Antibody variants against Bacteroidales 7,8-dihydroneopterin aldolase

The site on 7,8-dihydroneopterin aldolase from Bacteroidales posed the problem of binding a highly charged, mostly helical surface. Several glutamates lay alongside lysine and arginine, with nonpolar side chains scattered among them and in the adjoining loops. An antibody covering such a surface has to make up for the water it displaces from charged groups while also fitting the nonpolar patches. All structures and binding effects described here came from computation, and none was measured in an experiment.

Target sequence: MLFRSKIYLKNVRFHAYHGVLPQETQVGNDYVVNLDVSYDFSKAMETDELAGTLNYAELYELVKQEMEIPSKLLEHVAGRIGKRLFAEYPTIQKIQLAITKVNPPFGADCDGAGVEVVLTNDKTL

Starting antibody Fv: VH: QVQLVQSGAEVKKPGSSVKVSCKASGYTFTSYAMSWVRQAPGQGLEWIGGIALFYDTTNYNAKFQGRVTITVDKSTTTAYMELSSLRSEDTAVYFCARSFSILRAALLEVWGQGTTVTVSS VL: DIQMTQSPSSLSASVGDRVTITCKASQSIDAYLAWYQQKPGKAPKFLIYAASFLASGVPDRFSGSGSGTDFTLTISSLQPEDFATYFCQQYYSSTGTFGQGTKLEIK

Backbone model:
Amino acid sequence: MLFRSKIYLKNVRFHAYHGVLPQETQVGNDYVVNLDVSYDFSKAMETDELAGTLNYAELYELVKQEMEIPSKLLEHVAGRIGKRLFAEYPTIQKIQLAITKVNPPFGADCDGAGVEVVLTNDKTL
Amino acid sequence: QVQLVQSGAEVKKPGSSVKVSCKASGYTFTSYAMSWVRQAPGQGLEWIGGIALFYDTTNYNAKFQGRVTITVDKSTTTAYMELSSLRSEDTAVYFCARSFSILRAALLEVWGQGTTVTVSS
Amino acid sequence: DIQMTQSPSSLSASVGDRVTITCKASQSIDAYLAWYQQKPGKAPKFLIYAASFLASGVPDRFSGSGSGTDFTLTISSLQPEDFATYFCQQYYSSTGTFGQGTKLEIK
């Protein structure tokens, strides 16, 4: 039986220093990260063994480490997170990642602005 | 910027020990693994062992088990590799390398400059 | 232990050539394979991880493919700076194993 499954982090909060404005790089902003990882954990469903799944505490630590490294662009942060996830777990099928800057400092009255990427482990295109 | 700076060249007699240091900077030291790799003159790369600092676990290549000890000093962000009972075939360049991966110490992104260890009788 | 066998052990090629280097694992390693470039007198440079993903700053003339036991590194249009020794490495097990290396000489 083929099965589609995912592991996720929902609304994980960070304070980080991404961006180009002095306020962003010196004072920082609050960020919300959402991560969905499509990964076949059918073996863990049968065996109850940690080896058969992704450890979401490890996913959290990876995201945290990358959020702690400043970049000018959130696109670059998303790229770094994606690359490391595939390195840790080459059998990941798909990653959906959203990074939102809360109360962004560009004069808009909005709750947030950010980037969202969908990355696949597909080498044919 | 991530840097790994290793201690200087060593000349040792057979039967002695050597301890090579690797000073890390530019990243959160405890969030990555650190490994040691050697290369004998004219030869390929040989993984010696590594420490996954996130879990505080150490693994060694079985070839070196019992002769090698890998340690860290977190306060100085420095890793160490000590190889005992030295033989002439231990003559090599020894590299420290920081992992790309949190869990997999063998996947090596950033390399130190290398430390030449010469064992001669 | 998982053994990694590279072929060829050395090759010569001209600037502009397409070059392929192969690496074979003694058992399946899924896609847990890395490639490194080493120039004489230098530390190895991280090229490829997860069999096919380029490390940061690696030119796109480099590509990797394969899964299971058979892997390839391809340089699509060889440049003078690509003279080096190339190593594959499995990181599937808790201990990593390198291939013996492939020396690429530029005519």

Residues were numbered sequentially along each chain. In the starting model, the third heavy-chain loop lay across the target helices, reaching E58, L62, R84 and E88, among others. The first and second heavy-chain loops met target Q65, R84, E61 and E58, while the light chain covered the region around target F86, A87 and P90. Each candidate was made from the baseline, meaning the best design up to that point, and compared with it.

The first candidate combined heavy-chain S101T and R104P, and predicted affinity decreased sharply. Heavy-chain S101 had formed a hydrogen bond to target E88, which heavy-chain R104 only grazed. The variant could not be placed reliably on the target, so its contacts were unknown. Threonine keeps a hydroxyl but adds a methyl group, and proline restricts the backbone. Either could have distorted the loop.

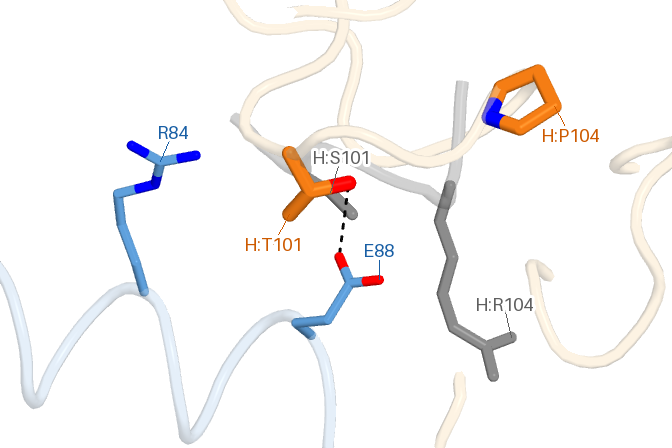
Heavy-chain S101T and R104P near target R84 and E88, with old side chains in gray, new ones in orange and target residues in blue. These views use one predicted model apiece and draw its polar contacts as dashes; only those that persist from model to model count as bonds in the text.

Heavy-chain Y55I together with light-chain Y49N decreased predicted affinity. The heavy-chain tyrosine had rested against target E58 and hydrogen-bonded to it. The light-chain tyrosine, a framework residue, had covered target K83 and A87 and bonded to the K83 backbone. No dependable pose emerged. Both replacements removed a ring and a far-reaching hydroxyl, and their separate costs could not be told apart.

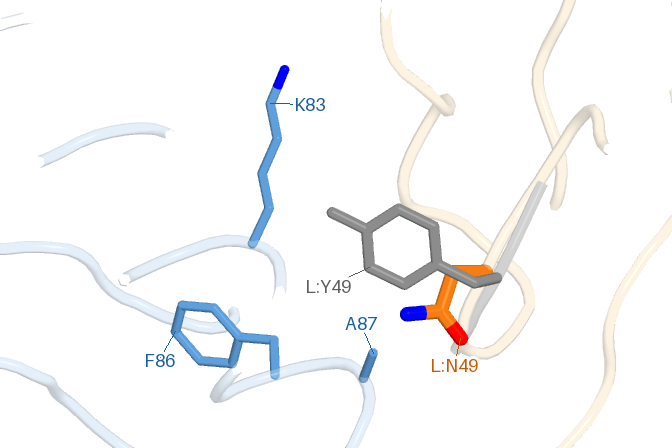
Light-chain Y49N, overlaid on the baseline pose, with target K83, F86 and A87.

With light-chain A31Y and F53L, predicted affinity fell steeply. Light-chain A31 had been at the edge of contact with target P90, and light-chain F53 had leaned on target F86 and N121. The new binding geometry was uncertain. Leucine may have covered target F86 less well than an aromatic ring, or the added tyrosine may have lacked room.

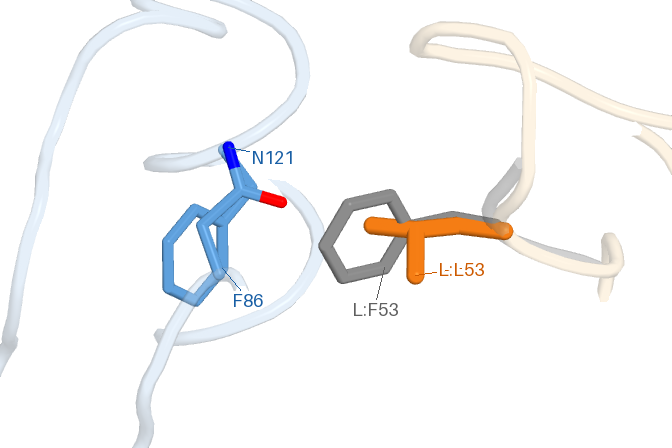
Light-chain F53L, superimposed on the baseline pose, beside target F86 and N121.

Heavy-chain Y55F alone produced a large decrease in predicted affinity. This replacement in the second heavy-chain loop removed only the hydroxyl that had bonded to target E58. Although there was no trustworthy pose to inspect, the result suggested that this bond mattered, consistent with the loss in the isoleucine candidate. The contacts did not explain why that earlier, more drastic pair had cost less.

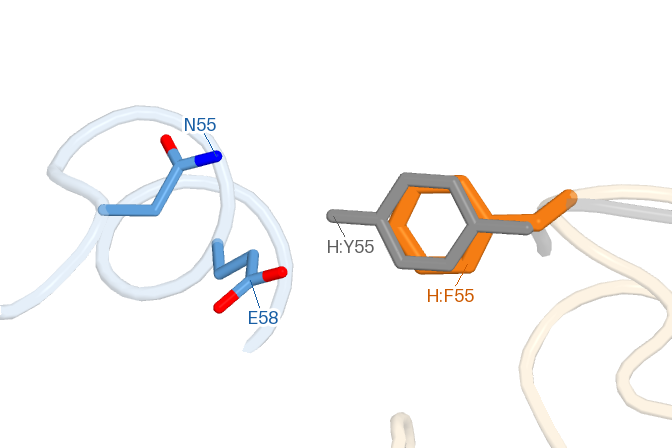
Heavy-chain Y55F, laid onto the baseline pose, with target N55 and E58.

Pairing heavy-chain S101N with light-chain Y49D decreased predicted affinity greatly. The original residues had supplied the hydrogen bond to target E88 and the cover over target K83 and A87, and the model gave no firm placement for their successors. Asparagine may have been too long for the serine's position. Aspartate could in principle attract a lysine, but it offered little of tyrosine's reach or surface.

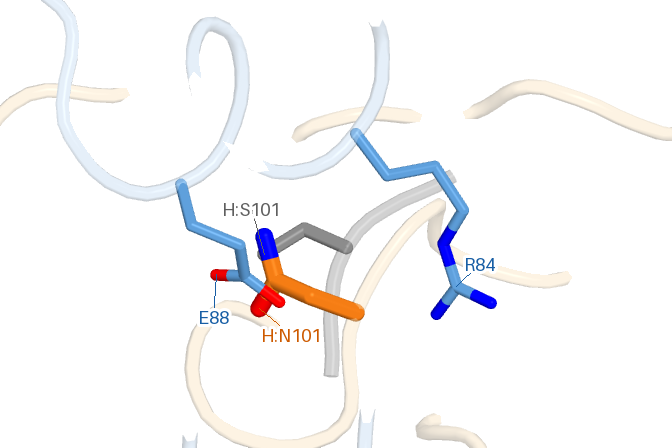
Heavy-chain S101N, overlaid on the baseline pose, near target R84 and E88.

Heavy-chain S31H increased predicted affinity. In the first heavy-chain loop, serine had touched target Q65 and formed side-chain and backbone hydrogen bonds with it. Histidine stayed against Q65 without those bonds. Elsewhere, heavy-chain L103 gained contact with target E88, and heavy-chain F100 lost a backbone hydrogen bond to target R84. The broader, still polar ring may have suited this surface better, since exposed hydrogen bonds often gain little over bonds to water. This candidate became the baseline.

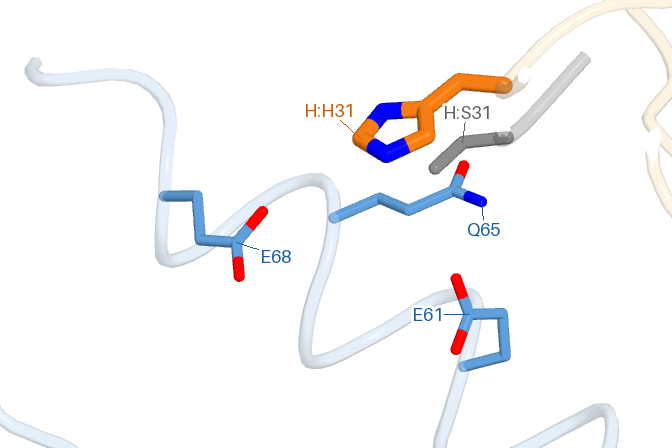
Heavy-chain S31H with target E61, Q65 and E68.

Predicted affinity dropped sharply with light-chain A50R. The alanine, in the second light-chain loop, had sat against target P90. The arginine variant had no reliable pose, but a long charged side chain plausibly could not fit where a methyl group had met the proline ring.

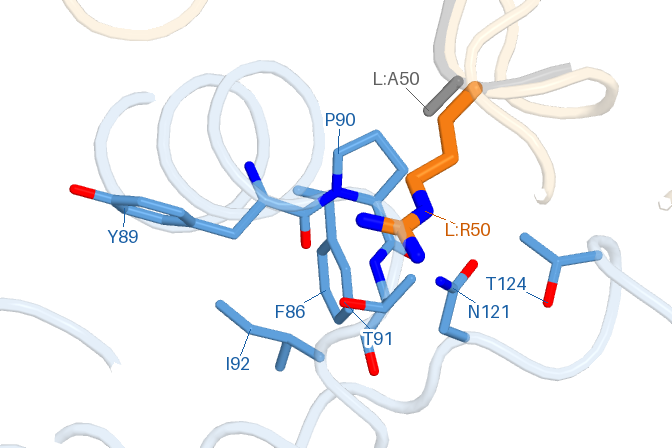
Light-chain A50R, laid onto the baseline pose, among target F86, Y89, P90, T91 and N121.

Heavy-chain F54W with light-chain Y49E brought a large decrease in predicted affinity. Heavy-chain F54 had contacted target E61, and light-chain Y49 had lain over target K83 and A87. The new contacts could not be established. Tryptophan may have been too bulky, or glutamate a poor substitute for a ring. Every candidate lacking light-chain Y49 had lost ground, but each carried a second replacement, so the tyrosine's own contribution remained unresolved.

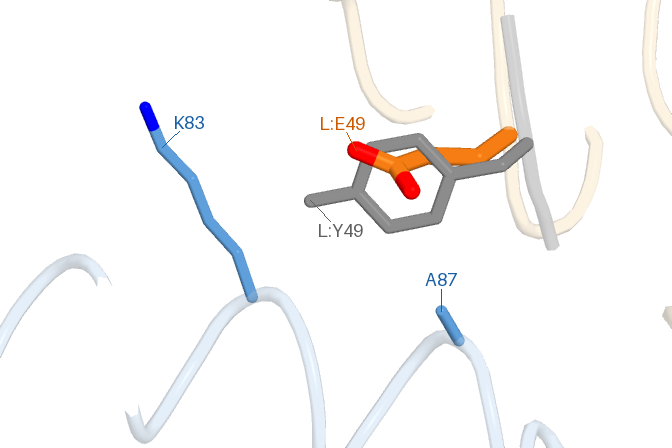
Light-chain Y49E, superimposed on the baseline pose, with target K83 and A87.

Heavy-chain F100L and L103K together brought a large increase in predicted affinity. At heavy-chain position 103, leucine had touched target E58, E88 and Y89. Lysine kept contact with both glutamates and formed a salt bridge to E58. At heavy-chain position 100, leucine retained the phenylalanine's contacts with target K83 and A87 but not R84.

The surroundings shifted as well. Heavy-chain E109 gained a salt bridge to target K83, and heavy-chain H31 a backbone hydrogen bond to target R84. Heavy-chain I102 traded contact with target Q65 for E58, and light-chain S52 eased away from target K123. Placing a positive charge between two glutamates was an appealing explanation, but neither replacement was tested alone. Both were carried into the new baseline, along with heavy-chain H31.

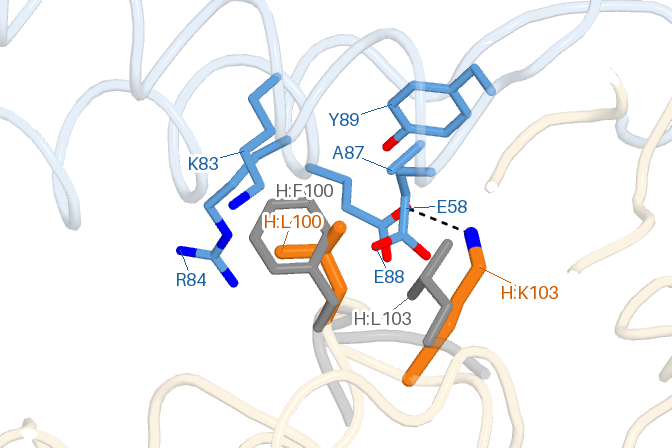
Heavy-chain F100L and L103K with target E58, K83, R84, A87, E88 and Y89.

Light-chain Y32I lowered predicted affinity greatly. Both residues, in the first light-chain loop, rested on target P90, and the variant even gained a hydrogen bond from heavy-chain R104 to the backbone of target E88. The contacts alone therefore did not account for the loss. Aromatic faces often pair well with proline, and a branched aliphatic side chain may have made a poorer version of the same contact.

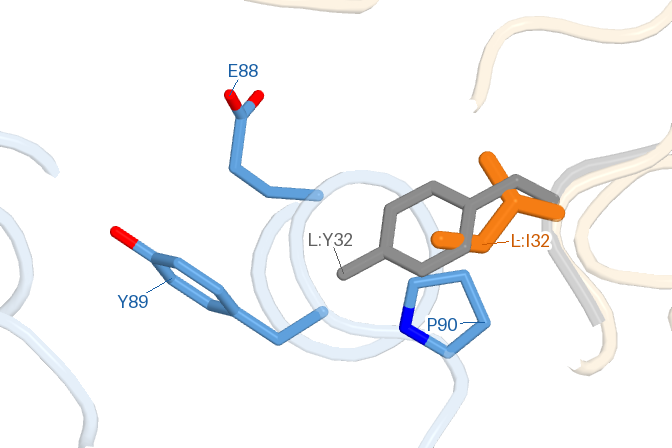
Light-chain Y32I beside target E88, Y89 and P90.

Heavy-chain R104N with light-chain S52G left predicted affinity essentially unchanged. The arginine had only brushed target E88, as the serine had target N121 and K123. Neither new residue kept a persistent contact, while heavy-chain K103 gained a salt bridge to target E88. Both positions appeared peripheral, and the baseline was retained. This also suggested that the earlier heavy-chain S101T and R104P pair had suffered from something other than simply losing arginine.

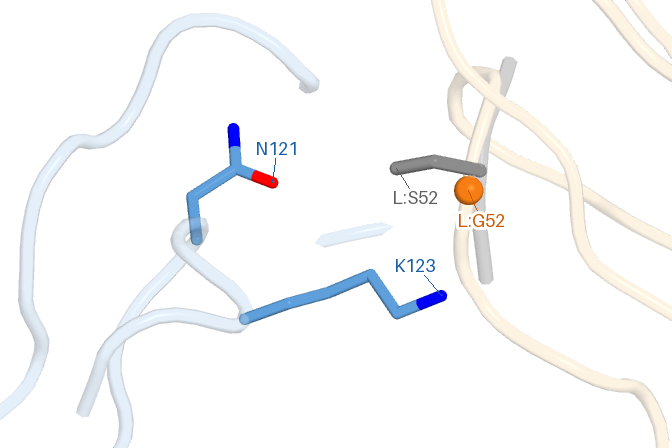
Light-chain S52G near target N121 and K123.

Predicted affinity decreased with heavy-chain L100N. Leucine's packing against target K83 and A87 gave way to a backbone hydrogen bond with target R84, and heavy-chain R104 gained a salt bridge to target E88. These polar additions apparently did not repay the lost nonpolar contact. Both phenylalanine and leucine had supplied it, as suited a patch offering an alanine methyl and a lysine's hydrocarbon stem.

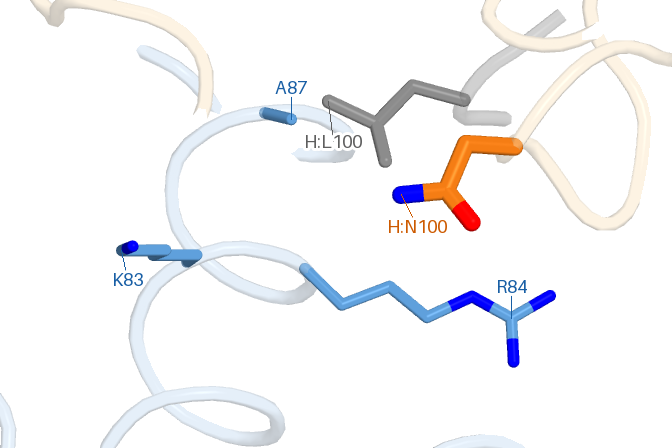
Heavy-chain L100N with target K83, R84 and A87.

Heavy-chain H31I caused a steep decrease in predicted affinity. Isoleucine preserved both the contact with target Q65 and the backbone hydrogen bond to target R84. Heavy-chain L100 also gained a backbone bond to that arginine, and light-chain Y49 regained contact with target K83, so the contacts gave no clear cause. One possibility was that histidine's flat, polar ring suited these surroundings better than either a small serine or a branched hydrocarbon.

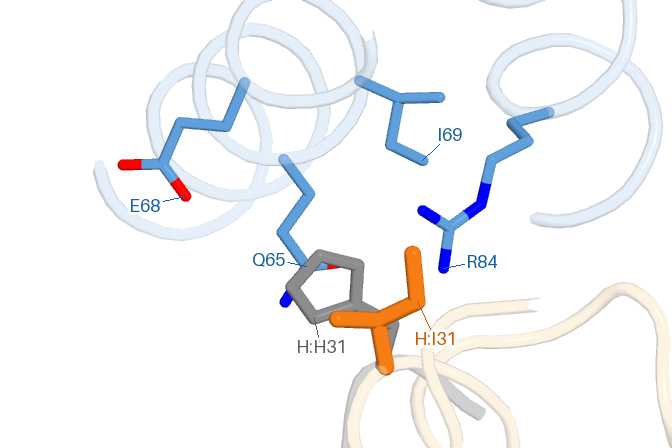
Heavy-chain H31I among target Q65, E68, I69 and R84.

For heavy-chain S101D, the decrease in predicted affinity was large. Serine's hydrogen bond to target E88 was replaced by a close approach of two negative charges. Heavy-chain I102 and K103 both lost their packing against target E58, although heavy-chain R104 gained a bond to the target E88 backbone. Repulsion probably shifted the loop. The threonine and asparagine candidates hinted that size mattered too, but neither had isolated this position.

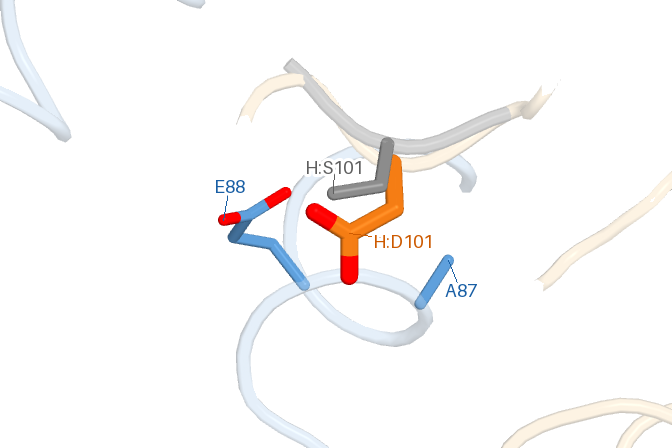
Heavy-chain S101D beside target A87 and E88.

Heavy-chain I102V decreased predicted affinity sharply. Isoleucine had fitted against target E58 and L62 and made a backbone hydrogen bond to target E88. Valine, one carbon smaller, only skimmed target L62, Q65, R84 and E88, and the bond from heavy-chain Y55 to target E58 disappeared. New contacts from heavy-chain L100 to target R84 and light-chain Y49 to target K83 did not compensate. The isoleucine's full length seemed to help seat this part of the interface.

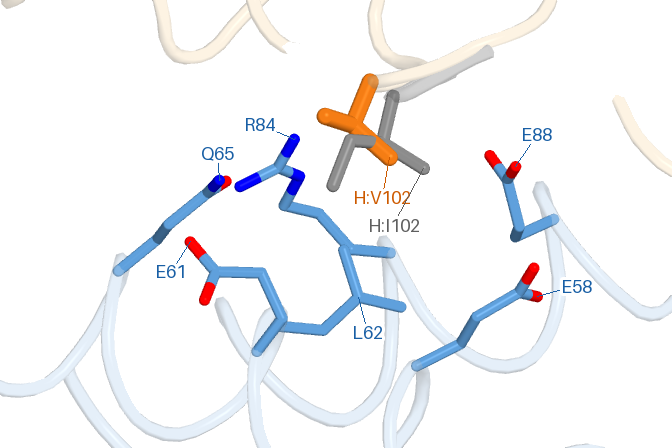
Heavy-chain I102V with target E58, E61, L62, Q65, R84 and E88.

With heavy-chain K103R, predicted affinity held about level. Lysine had lain against target E58 and E88 with a salt bridge to the former, whereas arginine formed salt bridges to both. Either positive side chain appeared to serve, with no evident benefit from the added bridge, and the baseline kept lysine.

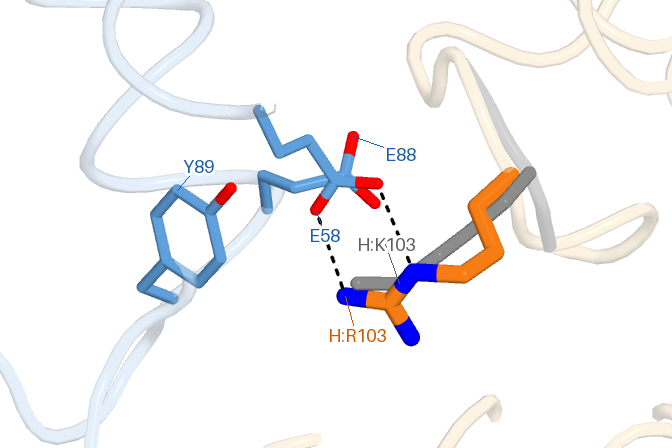
Heavy-chain K103R near target E58, E88 and Y89.

The best design overall carried heavy-chain S31H, F100L and L103K with an unchanged light chain. Its predicted affinity was far higher than that of the start, and its interface was modelled with confidence.

Final antibody Fv: VH: QVQLVQSGAEVKKPGSSVKVSCKASGYTFTHYAMSWVRQAPGQGLEWIGGIALFYDTTNYNAKFQGRVTITVDKSTTTAYMELSSLRSEDTAVYFCARSLSIKRAALLEVWGQGTTVTVSS VL: DIQMTQSPSSLSASVGDRVTITCKASQSIDAYLAWYQQKPGKAPKFLIYAASFLASGVPDRFSGSGSGTDFTLTISSLQPEDFATYFCQQYYSSTGTFGQGTKLEIK

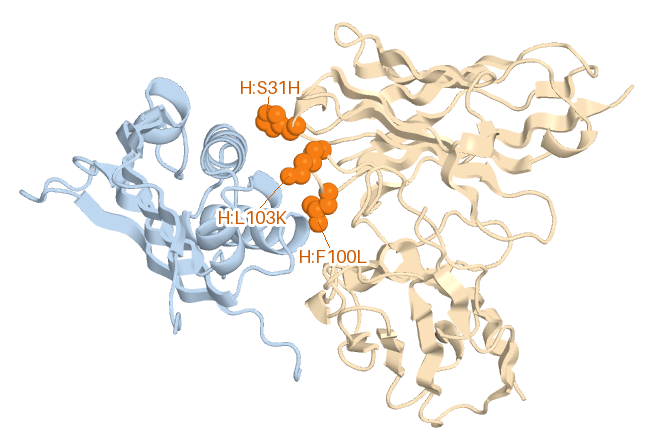
The whole final complex, with the target in pale blue, the antibody in pale orange and side chains that differ from the start as orange spheres.

Taken together, the predictions favored a third heavy-chain loop that alternated nonpolar and polar side chains to match the target. This meant leucine at position 100 against target K83 and A87, a small hydrogen-bonding serine at 101 for target E88, isoleucine at 102 against target E58 and L62, and lysine or arginine at 103 between target E58 and E88. Around that core, they favored histidine at heavy-chain 31, the tyrosine hydroxyl at heavy-chain 55, and an aromatic light-chain 32 with a small light-chain 50 against target P90. Keeping light-chain Y49 and F53 and heavy-chain F54 also looked prudent, although that evidence came only from paired replacements.

The predictions disfavored a negative charge beside target E88, a shorter side chain at heavy-chain 102, a polar one at heavy-chain 100, isoleucine at heavy-chain 31 or light-chain 32, and a bulky charged residue at light-chain 50. Heavy-chain 104 and light-chain 52 appeared the most open to change, though proline at the former remained suspect. Extra hydrogen bonds and salt bridges were not enough on their own, as several candidates gained them with no increase in predicted affinity.